# Substitutions in a minibinder against an actinomycete isomerase-domain protein

The starting design is a helical minibinder of 81 residues, docked against a mycothiol-dependent maleylpyruvate isomerase metal-binding domain-containing protein from Actinomycetes. All structures and binding outcomes here are computed, and none has been measured.

Target sequence: MESDHRKQLLAGVLRTMQGVVDGMGPDDLGRVTPCAEYDVRRLVEHIVGWQQVFAASAAGLEPPLADGSPTYVASEDVSVDQRAASLALLESLESAGPTLTMPYRGETPTSVLVDELIAESVIHTWDLATSLGLEIAFEHEAVAVAHVGLTALLGESFAAEGFAQQSGPASGGDLVALLRRSGRSPVGESWHDHAGDEQIGRGSAPA

Starting binder: MAEILERFPFFPRLPERVQRYLRRIEERYADDPEEMLREIRRALRGMIDRHFQLNPEHPLRVNLRALLGEVDEALAELRRR

A model of the two together, with the target as the first chain:
Amino acid sequence: MESDHRKQLLAGVLRTMQGVVDGMGPDDLGRVTPCAEYDVRRLVEHIVGWQQVFAASAAGLEPPLADGSPTYVASEDVSVDQRAASLALLESLESAGPTLTMPYRGETPTSVLVDELIAESVIHTWDLATSLGLEIAFEHEAVAVAHVGLTALLGESFAAEGFAQQSGPASGGDLVALLRRSGRSPVGESWHDHAGDEQIGRGSAPA
Amino acid sequence: MAEILERFPFFPRLPERVQRYLRRIEERYADDPEEMLREIRRALRGMIDRHFQLNPEHPLRVNLRALLGEVDEALAELRRR
């Protein structure tokens, strides 16, 4: 698969994420997420903060970190913040060489980092959509690449027995399998992997 | 002085890429064990935040937190000397 194609898959996933975040109002920031430690505000801060860190690192700039964590704090308009961070990330990756040095990752092939970003972006977009009661879909190929990226994030040589059991046989192209590999329990939801389809704007948290 | 990380039971349970990253810190600060451990601690905190803070029961996150605890204990022991 060509390097440009994987960056286009990432751009598509980030557009889906933008659509979910654009549908948020101020009252949504306090909702719980599938990530037990985080409400929506904290999850958005994590997402945008690391997008900013990766964008700066890919551009050869000092990443916005303090004491190991991103410095981003949610503004009055997190949608503008997320859109700006994702565009900066994509722009920096367009100019990147064949390897990049990322915080806490070391020197890594750019294609591997793009696959990892696809995996994280799919999973976190699902987290946000679930919190907001929205249905979303991703391109079939984006989910398949996300499986590759999640393997890269987890490391094939990771020896923890519980970890290996949760990883199970990979089912490429299957969003439910991807979410389970990441430690989510996607029950009561039906996610579709239609090419190019996105569903944005269904409101209401679970009652 | 070198190879402090190999004394920690949870270090070999991490992915090889994580182990290599931490070993580079160990090499870079080989002459200053206290600063070495502080920098490893900072990297572990960043890794926990970056990769796995959203699923606290994930085995990799459990192992990173365990190593962080071992590093904290080693820092405390070093400062008593």

The binder's first helix lays Arg17 and Tyr21 against the target's Tyr104 to Gly106 stretch. From its second helix, Ala43 and Met47 meet target Tyr104, Asp49 and Arg50 meet target Trp50, and Arg45 and Arg50 form salt bridges with target Asp67 and Glu120, respectively. The following loop and third helix reach target Glu37, Phe158, Phe163 and Gly183.

## Aspartate 49 to glutamate

As a variant of the starting design, aspartate 49 to glutamate is predicted to be an equally effective binder. The longer side chain stays against target Trp50 and adds hydrogen bonds to target Tyr38 and His46. These bring no clear benefit, so Asp49 stays.

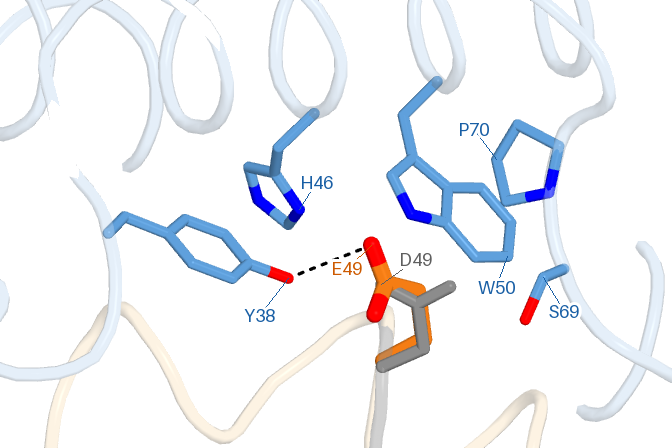
Aspartate 49 to glutamate, with the old side chain in gray, the new one in orange, and target residues including Tyr38, His46 and Trp50 in blue. Each close-up shows one of several predicted models, with close polar atoms joined by dashes; the text follows the consensus of the predictions, so the two can differ.

## Proline 15 to tyrosine, arginine 17 to alanine, alanine 43 to phenylalanine

With proline 15 to tyrosine, arginine 17 to alanine and alanine 43 to phenylalanine together, predicted binding suffers. The new aromatics keep their predecessors' target partners, Phe158 and Tyr104. Ala17, however, lets go of target Arg105 and Ala152, and binder Tyr21 loses its hydrogen bond to the target Tyr104 backbone. No single substitution can be blamed, and all are dropped.

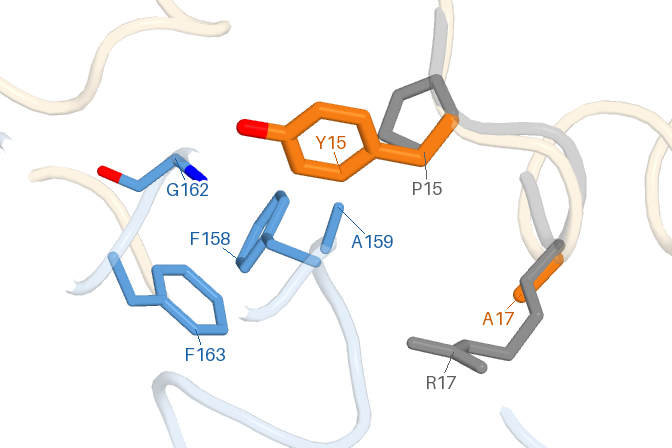
Proline 15 to tyrosine and arginine 17 to alanine, with the old binder overlaid on the new pose and target Phe158, Ala159 and Phe163 shown.

## Glutamate 16 to arginine

It would seem that glutamate 16 to arginine leaves predicted affinity where it was. This first-helix glutamate only grazes target Ser157, and arginine finds no lasting partner, which probably explains why reversing the charge matters so little. The starting design stands.

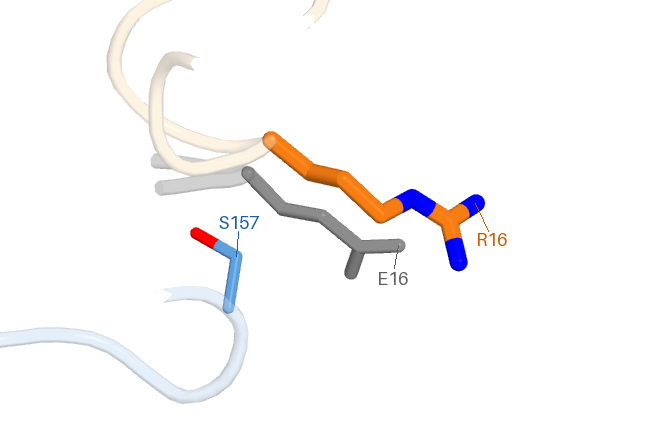
Glutamate 16 to arginine, shown with target Ser157.

## Arginine 17 to tyrosine

As a variant of the starting design, arginine 17 to tyrosine is predicted to be a stronger binder. Arginine puts a positive charge beside target Arg105. Tyrosine keeps that contact without the repulsion, rests on target Leu153, and hydrogen-bonds to its backbone instead of that of Ala152. Binder His51 also gains contact with Leu153.

The earlier alanine removed the charge too, but gave up the contacts, so the gain plausibly comes from losing the charge while still filling the space. This becomes the best design so far.

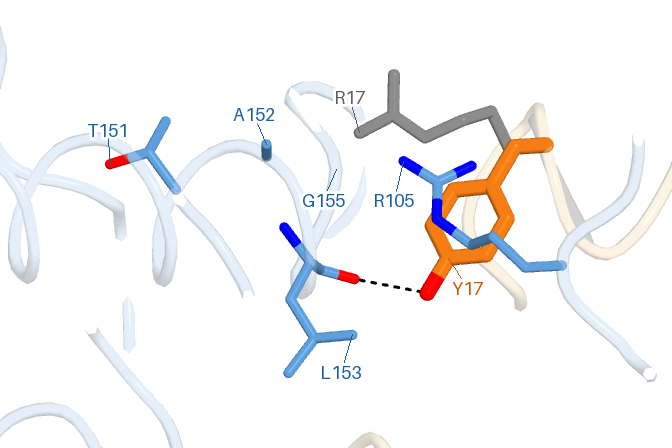
Arginine 17 to tyrosine, with target Arg105, Ala152 and Leu153.

## Histidine 51 to arginine, asparagine 55 to aspartate, leucine 60 to valine

On combining histidine 51 to arginine, asparagine 55 to aspartate and leucine 60 to valine, modelled binding improves. In the binder's loop, Arg51 touches target Leu153 more lightly than histidine does, while Asp55 keeps a backbone hydrogen bond with target Ser182 but loses the bond to Gly183. Val60, in the third helix, still meets target Phe158.

Elsewhere, binder Asp49 gains a hydrogen bond to target Ser69 and binder Arg45 settles against target Asp67, although binder Glu16 approaches the like charge of target Glu156. These mixed changes single out no cause. All three substitutions are carried forward.

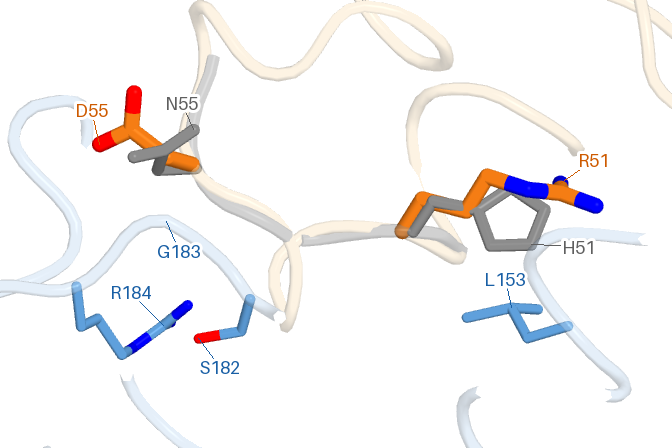
Asparagine 55 to aspartate and histidine 51 to arginine, with target Leu153, Ser182, Gly183 and Arg184.

## Phenylalanine 52 to glycine

It would seem that phenylalanine 52 to glycine leaves computed affinity higher. The ring lies against target Glu37, Tyr38 and His46, whereas glycine only skims that surface. Binder Gln53 gains a backbone hydrogen bond to target His124, while the binder's backbone bonds to target His46 and Arg184 go.

The contacts alone do not explain the gain. Glycine may let the loop settle with less strain, or the ring may be crowding the site. Gly52 joins the best design so far.

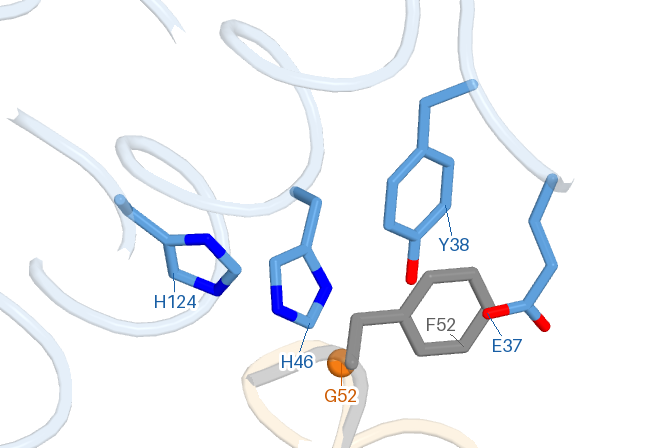
Phenylalanine 52 to glycine, with target Glu37, Tyr38, His46 and His124.

## Leucine 54 to tyrosine

As a variant of the best design so far, leucine 54 to tyrosine is predicted to be a much weaker binder. This loop leucine nestles against target Leu153 and Leu154, but tyrosine keeps only Leu154. Binder Tyr17 and Arg51 also lose Leu153, and a new salt bridge from binder Arg65 to target Glu37 does not compensate. The larger, more polar ring probably disrupts a snug hydrophobic cluster. Leu54 stays.

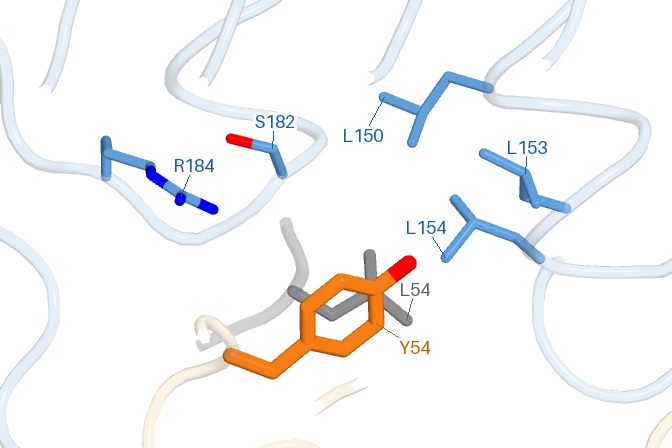
Leucine 54 to tyrosine, with target Leu150, Leu153 and Leu154.

## Glycine 46 to tyrosine

On the matter of glycine 46 to tyrosine, predicted binding is essentially unaffected. Where this second-helix glycine makes little contact, tyrosine reaches target Trp50, Leu65, Gly68, Pro103 and Tyr104 and hydrogen-bonds to the Pro103 backbone. However, target Tyr104 loses its contact with binder Met47 and its hydrogen bond from binder Tyr21. Gains and losses appear to cancel, and Gly46 is retained.

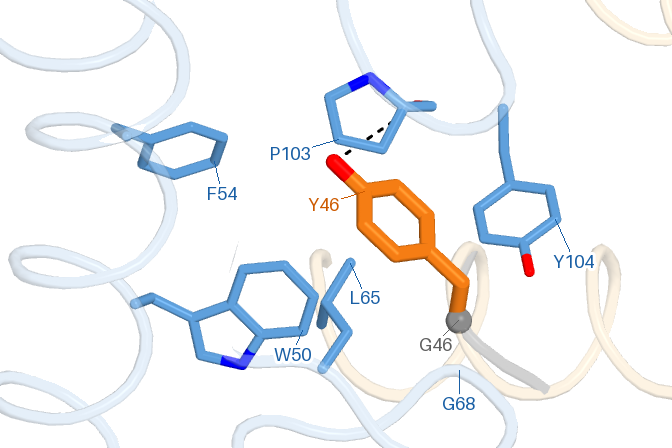
Glycine 46 to tyrosine, with target Trp50, Leu65, Pro103 and Tyr104.

## Aspartate 55 to glutamate

It would seem that aspartate 55 to glutamate leaves expected affinity about where it was. Glutamate preserves the charge, the backbone hydrogen bond with target Ser182 and the contact with Gly183. Its extra reach to target Arg184 adds no evident benefit, so Asp55 remains.

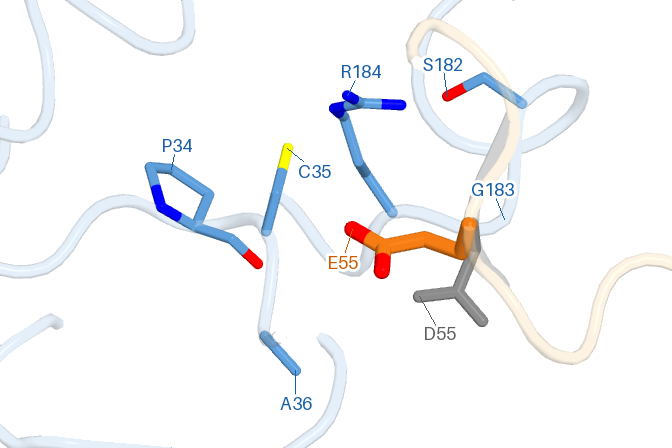
Aspartate 55 to glutamate, with target Ser182, Gly183 and Arg184.

## Aspartate 55 to methionine

As a variant of the best design so far, aspartate 55 to methionine is modelled as a weaker binder. Methionine moves to target Leu154, giving up Gly183 and the Ser182 backbone bond, while binder Gln53 trades target Glu120 and Ile123 for Cys35 and Glu37. Asparagine, aspartate and glutamate all keep the Ser182 bond, suggesting that a hydrophobic side chain here pulls the loop out of place. The variant is dropped.

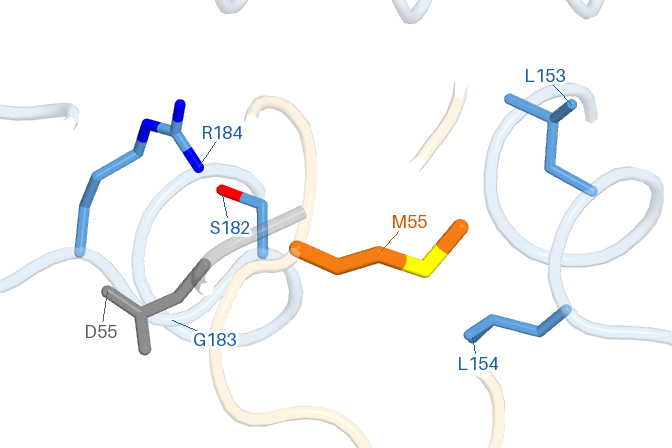
Aspartate 55 to methionine, with target Leu154, Ser182 and Gly183.

## Valine 60 to leucine

As for valine 60 to leucine, computed binding is about unchanged. Valine now only brushes target Leu154, while the restored leucine sits against both Leu154 and Phe158. Either seems adequate, which hints that valine was not what drove the earlier combined gain. Val60 is kept.

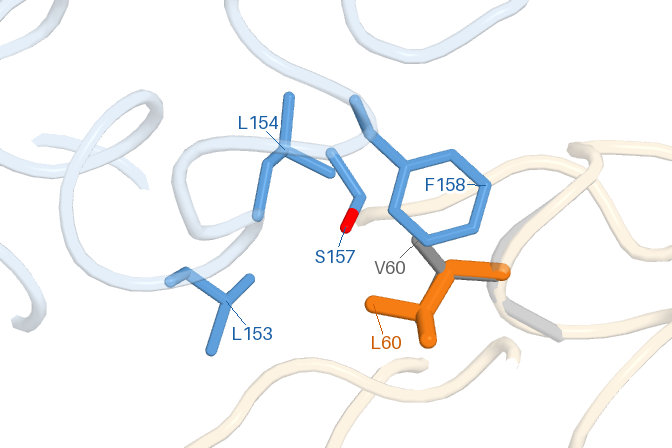
Valine 60 to leucine, with target Leu154 and Phe158.

## Proline 56 to serine

Proline 56 to serine would seem to leave predicted affinity where it was. Both residues lie against target Glu37, and binder Gly52 picks up a backbone hydrogen bond to target Arg184. The loop apparently does not depend on proline's rigidity here, but serine offers no advantage and is not adopted.

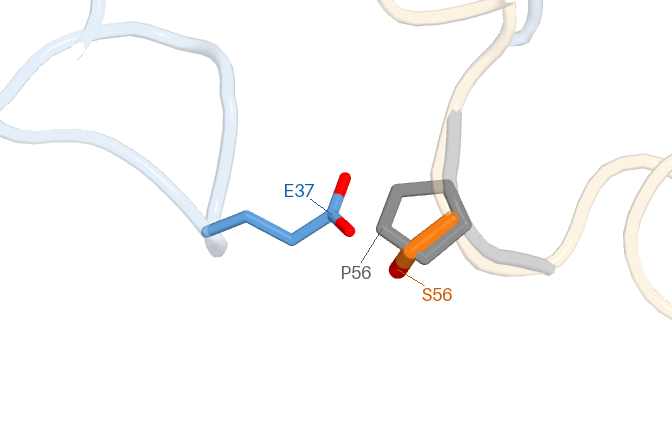
Proline 56 to serine, with target Glu37.

## Tyrosine 21 to glutamine, aspartate 49 to phenylalanine, proline 59 to methionine

The variant combining tyrosine 21 to glutamine, aspartate 49 to phenylalanine and proline 59 to methionine is predicted to be a far weaker binder. Beforehand, binder Tyr21 covers target Tyr104 to Gly106, Asp49 hydrogen-bonds to target Trp50 and Ser69, and Pro59 touches target Phe163.

The variant cannot be placed reliably on the target, so its contacts are unknown. Losing the aromatic packing or the hydrogen bonds could matter, but the effects cannot be separated. None of the three is kept.

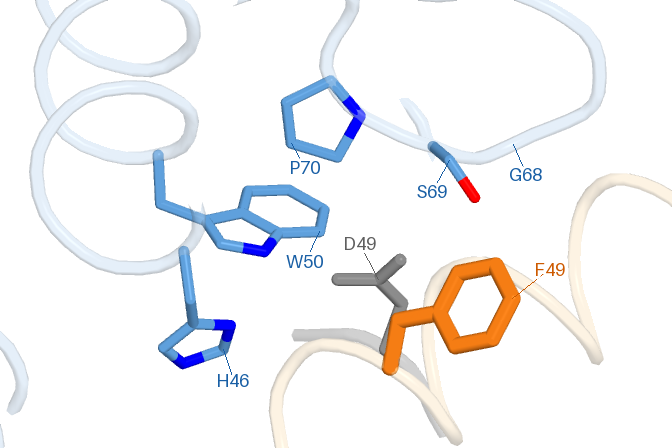
Aspartate 49 to phenylalanine, with target His46, Trp50 and Ser69.

## Histidine 58 to arginine

On the matter of histidine 58 to arginine, predicted binding suffers. This loop histidine leans on target Leu154, whereas arginine holds no steady contact. Binder Asp49, Arg51 and Gln53 also lose packing against target Ser69, Leu153 and Glu120, respectively. A long, charged side chain probably suits this hydrophobic patch less well than a compact ring. His58 stays.

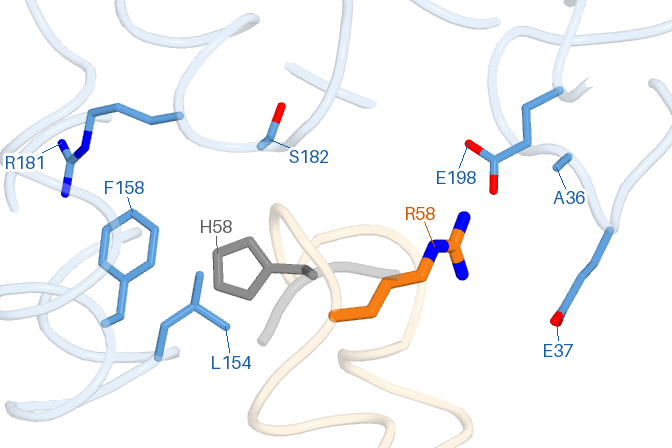
Histidine 58 to arginine, with target Glu37, Leu154, Phe158 and Arg181.

## Arginine 13 to asparagine

It would seem that arginine 13 to asparagine leaves modelled affinity much the same. The position lies in a loop ahead of the binder's first helix, and neither side chain engages the target consistently. The substitution is not carried forward.

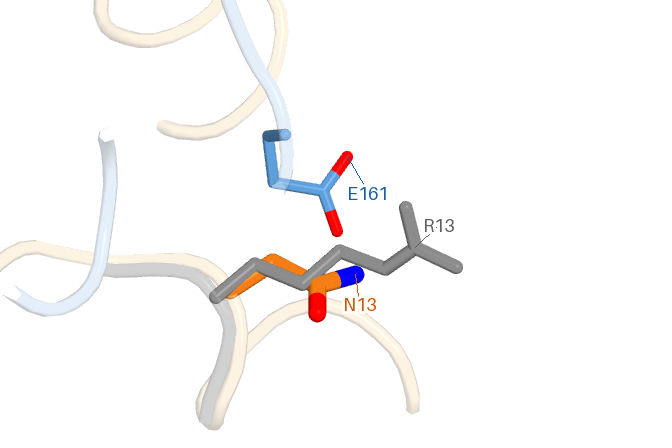
Arginine 13 to asparagine, with target Glu161.

## Glycine 46 to aspartate

As a variant of the best design so far, glycine 46 to aspartate is predicted to be a far weaker binder. Glycine sits just within reach of target Trp50, Gly68 and Tyr104, and with aspartate no trustworthy arrangement of the complex emerges. Since tyrosine is tolerated, size alone is an unlikely cause. Burying a negative charge among aromatics, near target Asp67, is a more plausible one. Gly46 stays.

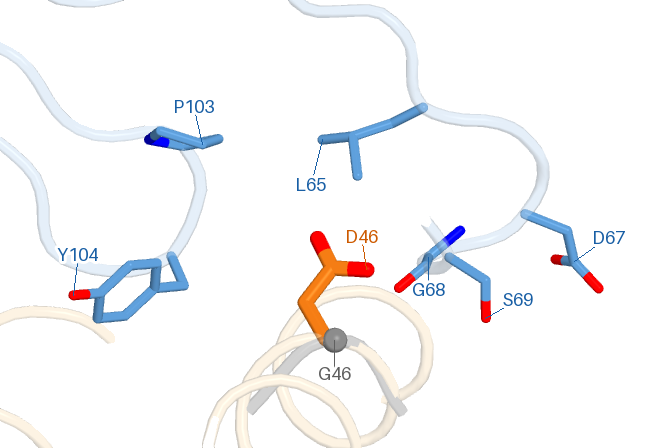
Glycine 46 to aspartate, with target Leu65, Asp67, Gly68 and Tyr104.

## The resulting design and what the target favors

The best design overall carries arginine 17 to tyrosine, histidine 51 to arginine, phenylalanine 52 to glycine, asparagine 55 to aspartate and leucine 60 to valine. It is predicted to bind far better than the start, with a confidently modelled interface.

Final binder: MAEILERFPFFPRLPEYVQRYLRRIEERYADDPEEMLREIRRALRGMIDRRGQLDPEHPVRVNLRALLGEVDEALAELRRR

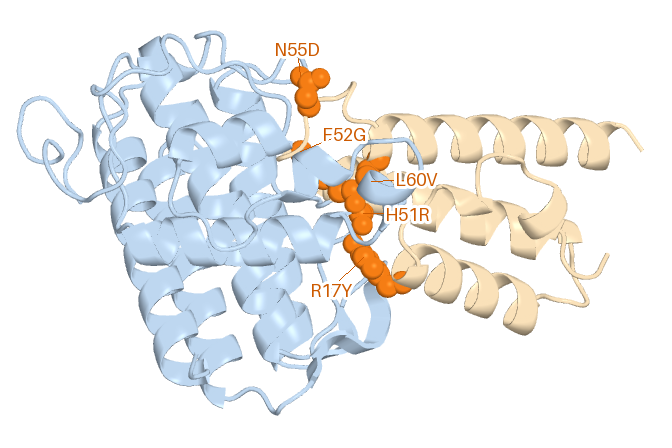
The whole final complex, with the target in pale blue, the binder in pale orange and the side chains that differ from the start as orange spheres.

On the binder's first helix, the predictions favor an uncharged aromatic at 17, spanning target Arg105 and Leu153, alongside Tyr21 over target Tyr104 to Gly106. The second helix holds on through Ala43 and Met47 against target Tyr104, an acidic residue at 49 beside target Trp50, and the salt bridges of Arg45 and Arg50. Those arginines, like binder Arg61 opposite target Glu37, are never varied, so their value is inferred from contacts alone.

In the binder's loop, the predictions favor glycine at 52, leucine at 54 and histidine at 58, the latter two serving the target's Leu153 and Leu154 patch. Position 55 does best with a polar residue that preserves the backbone bond to target Ser182. Binder positions 13, 16, 56 and 60 tolerate the substitutions tried.

The predictions argue most strongly against aspartate at 46, tyrosine at 54 and the joint replacement of Tyr21, Asp49 and Pro59, and also against methionine at 55 and arginine at 58. Extra contacts alone do not reliably raise predicted affinity, so judge each substitution by what its neighbors lose as well as by what it gains.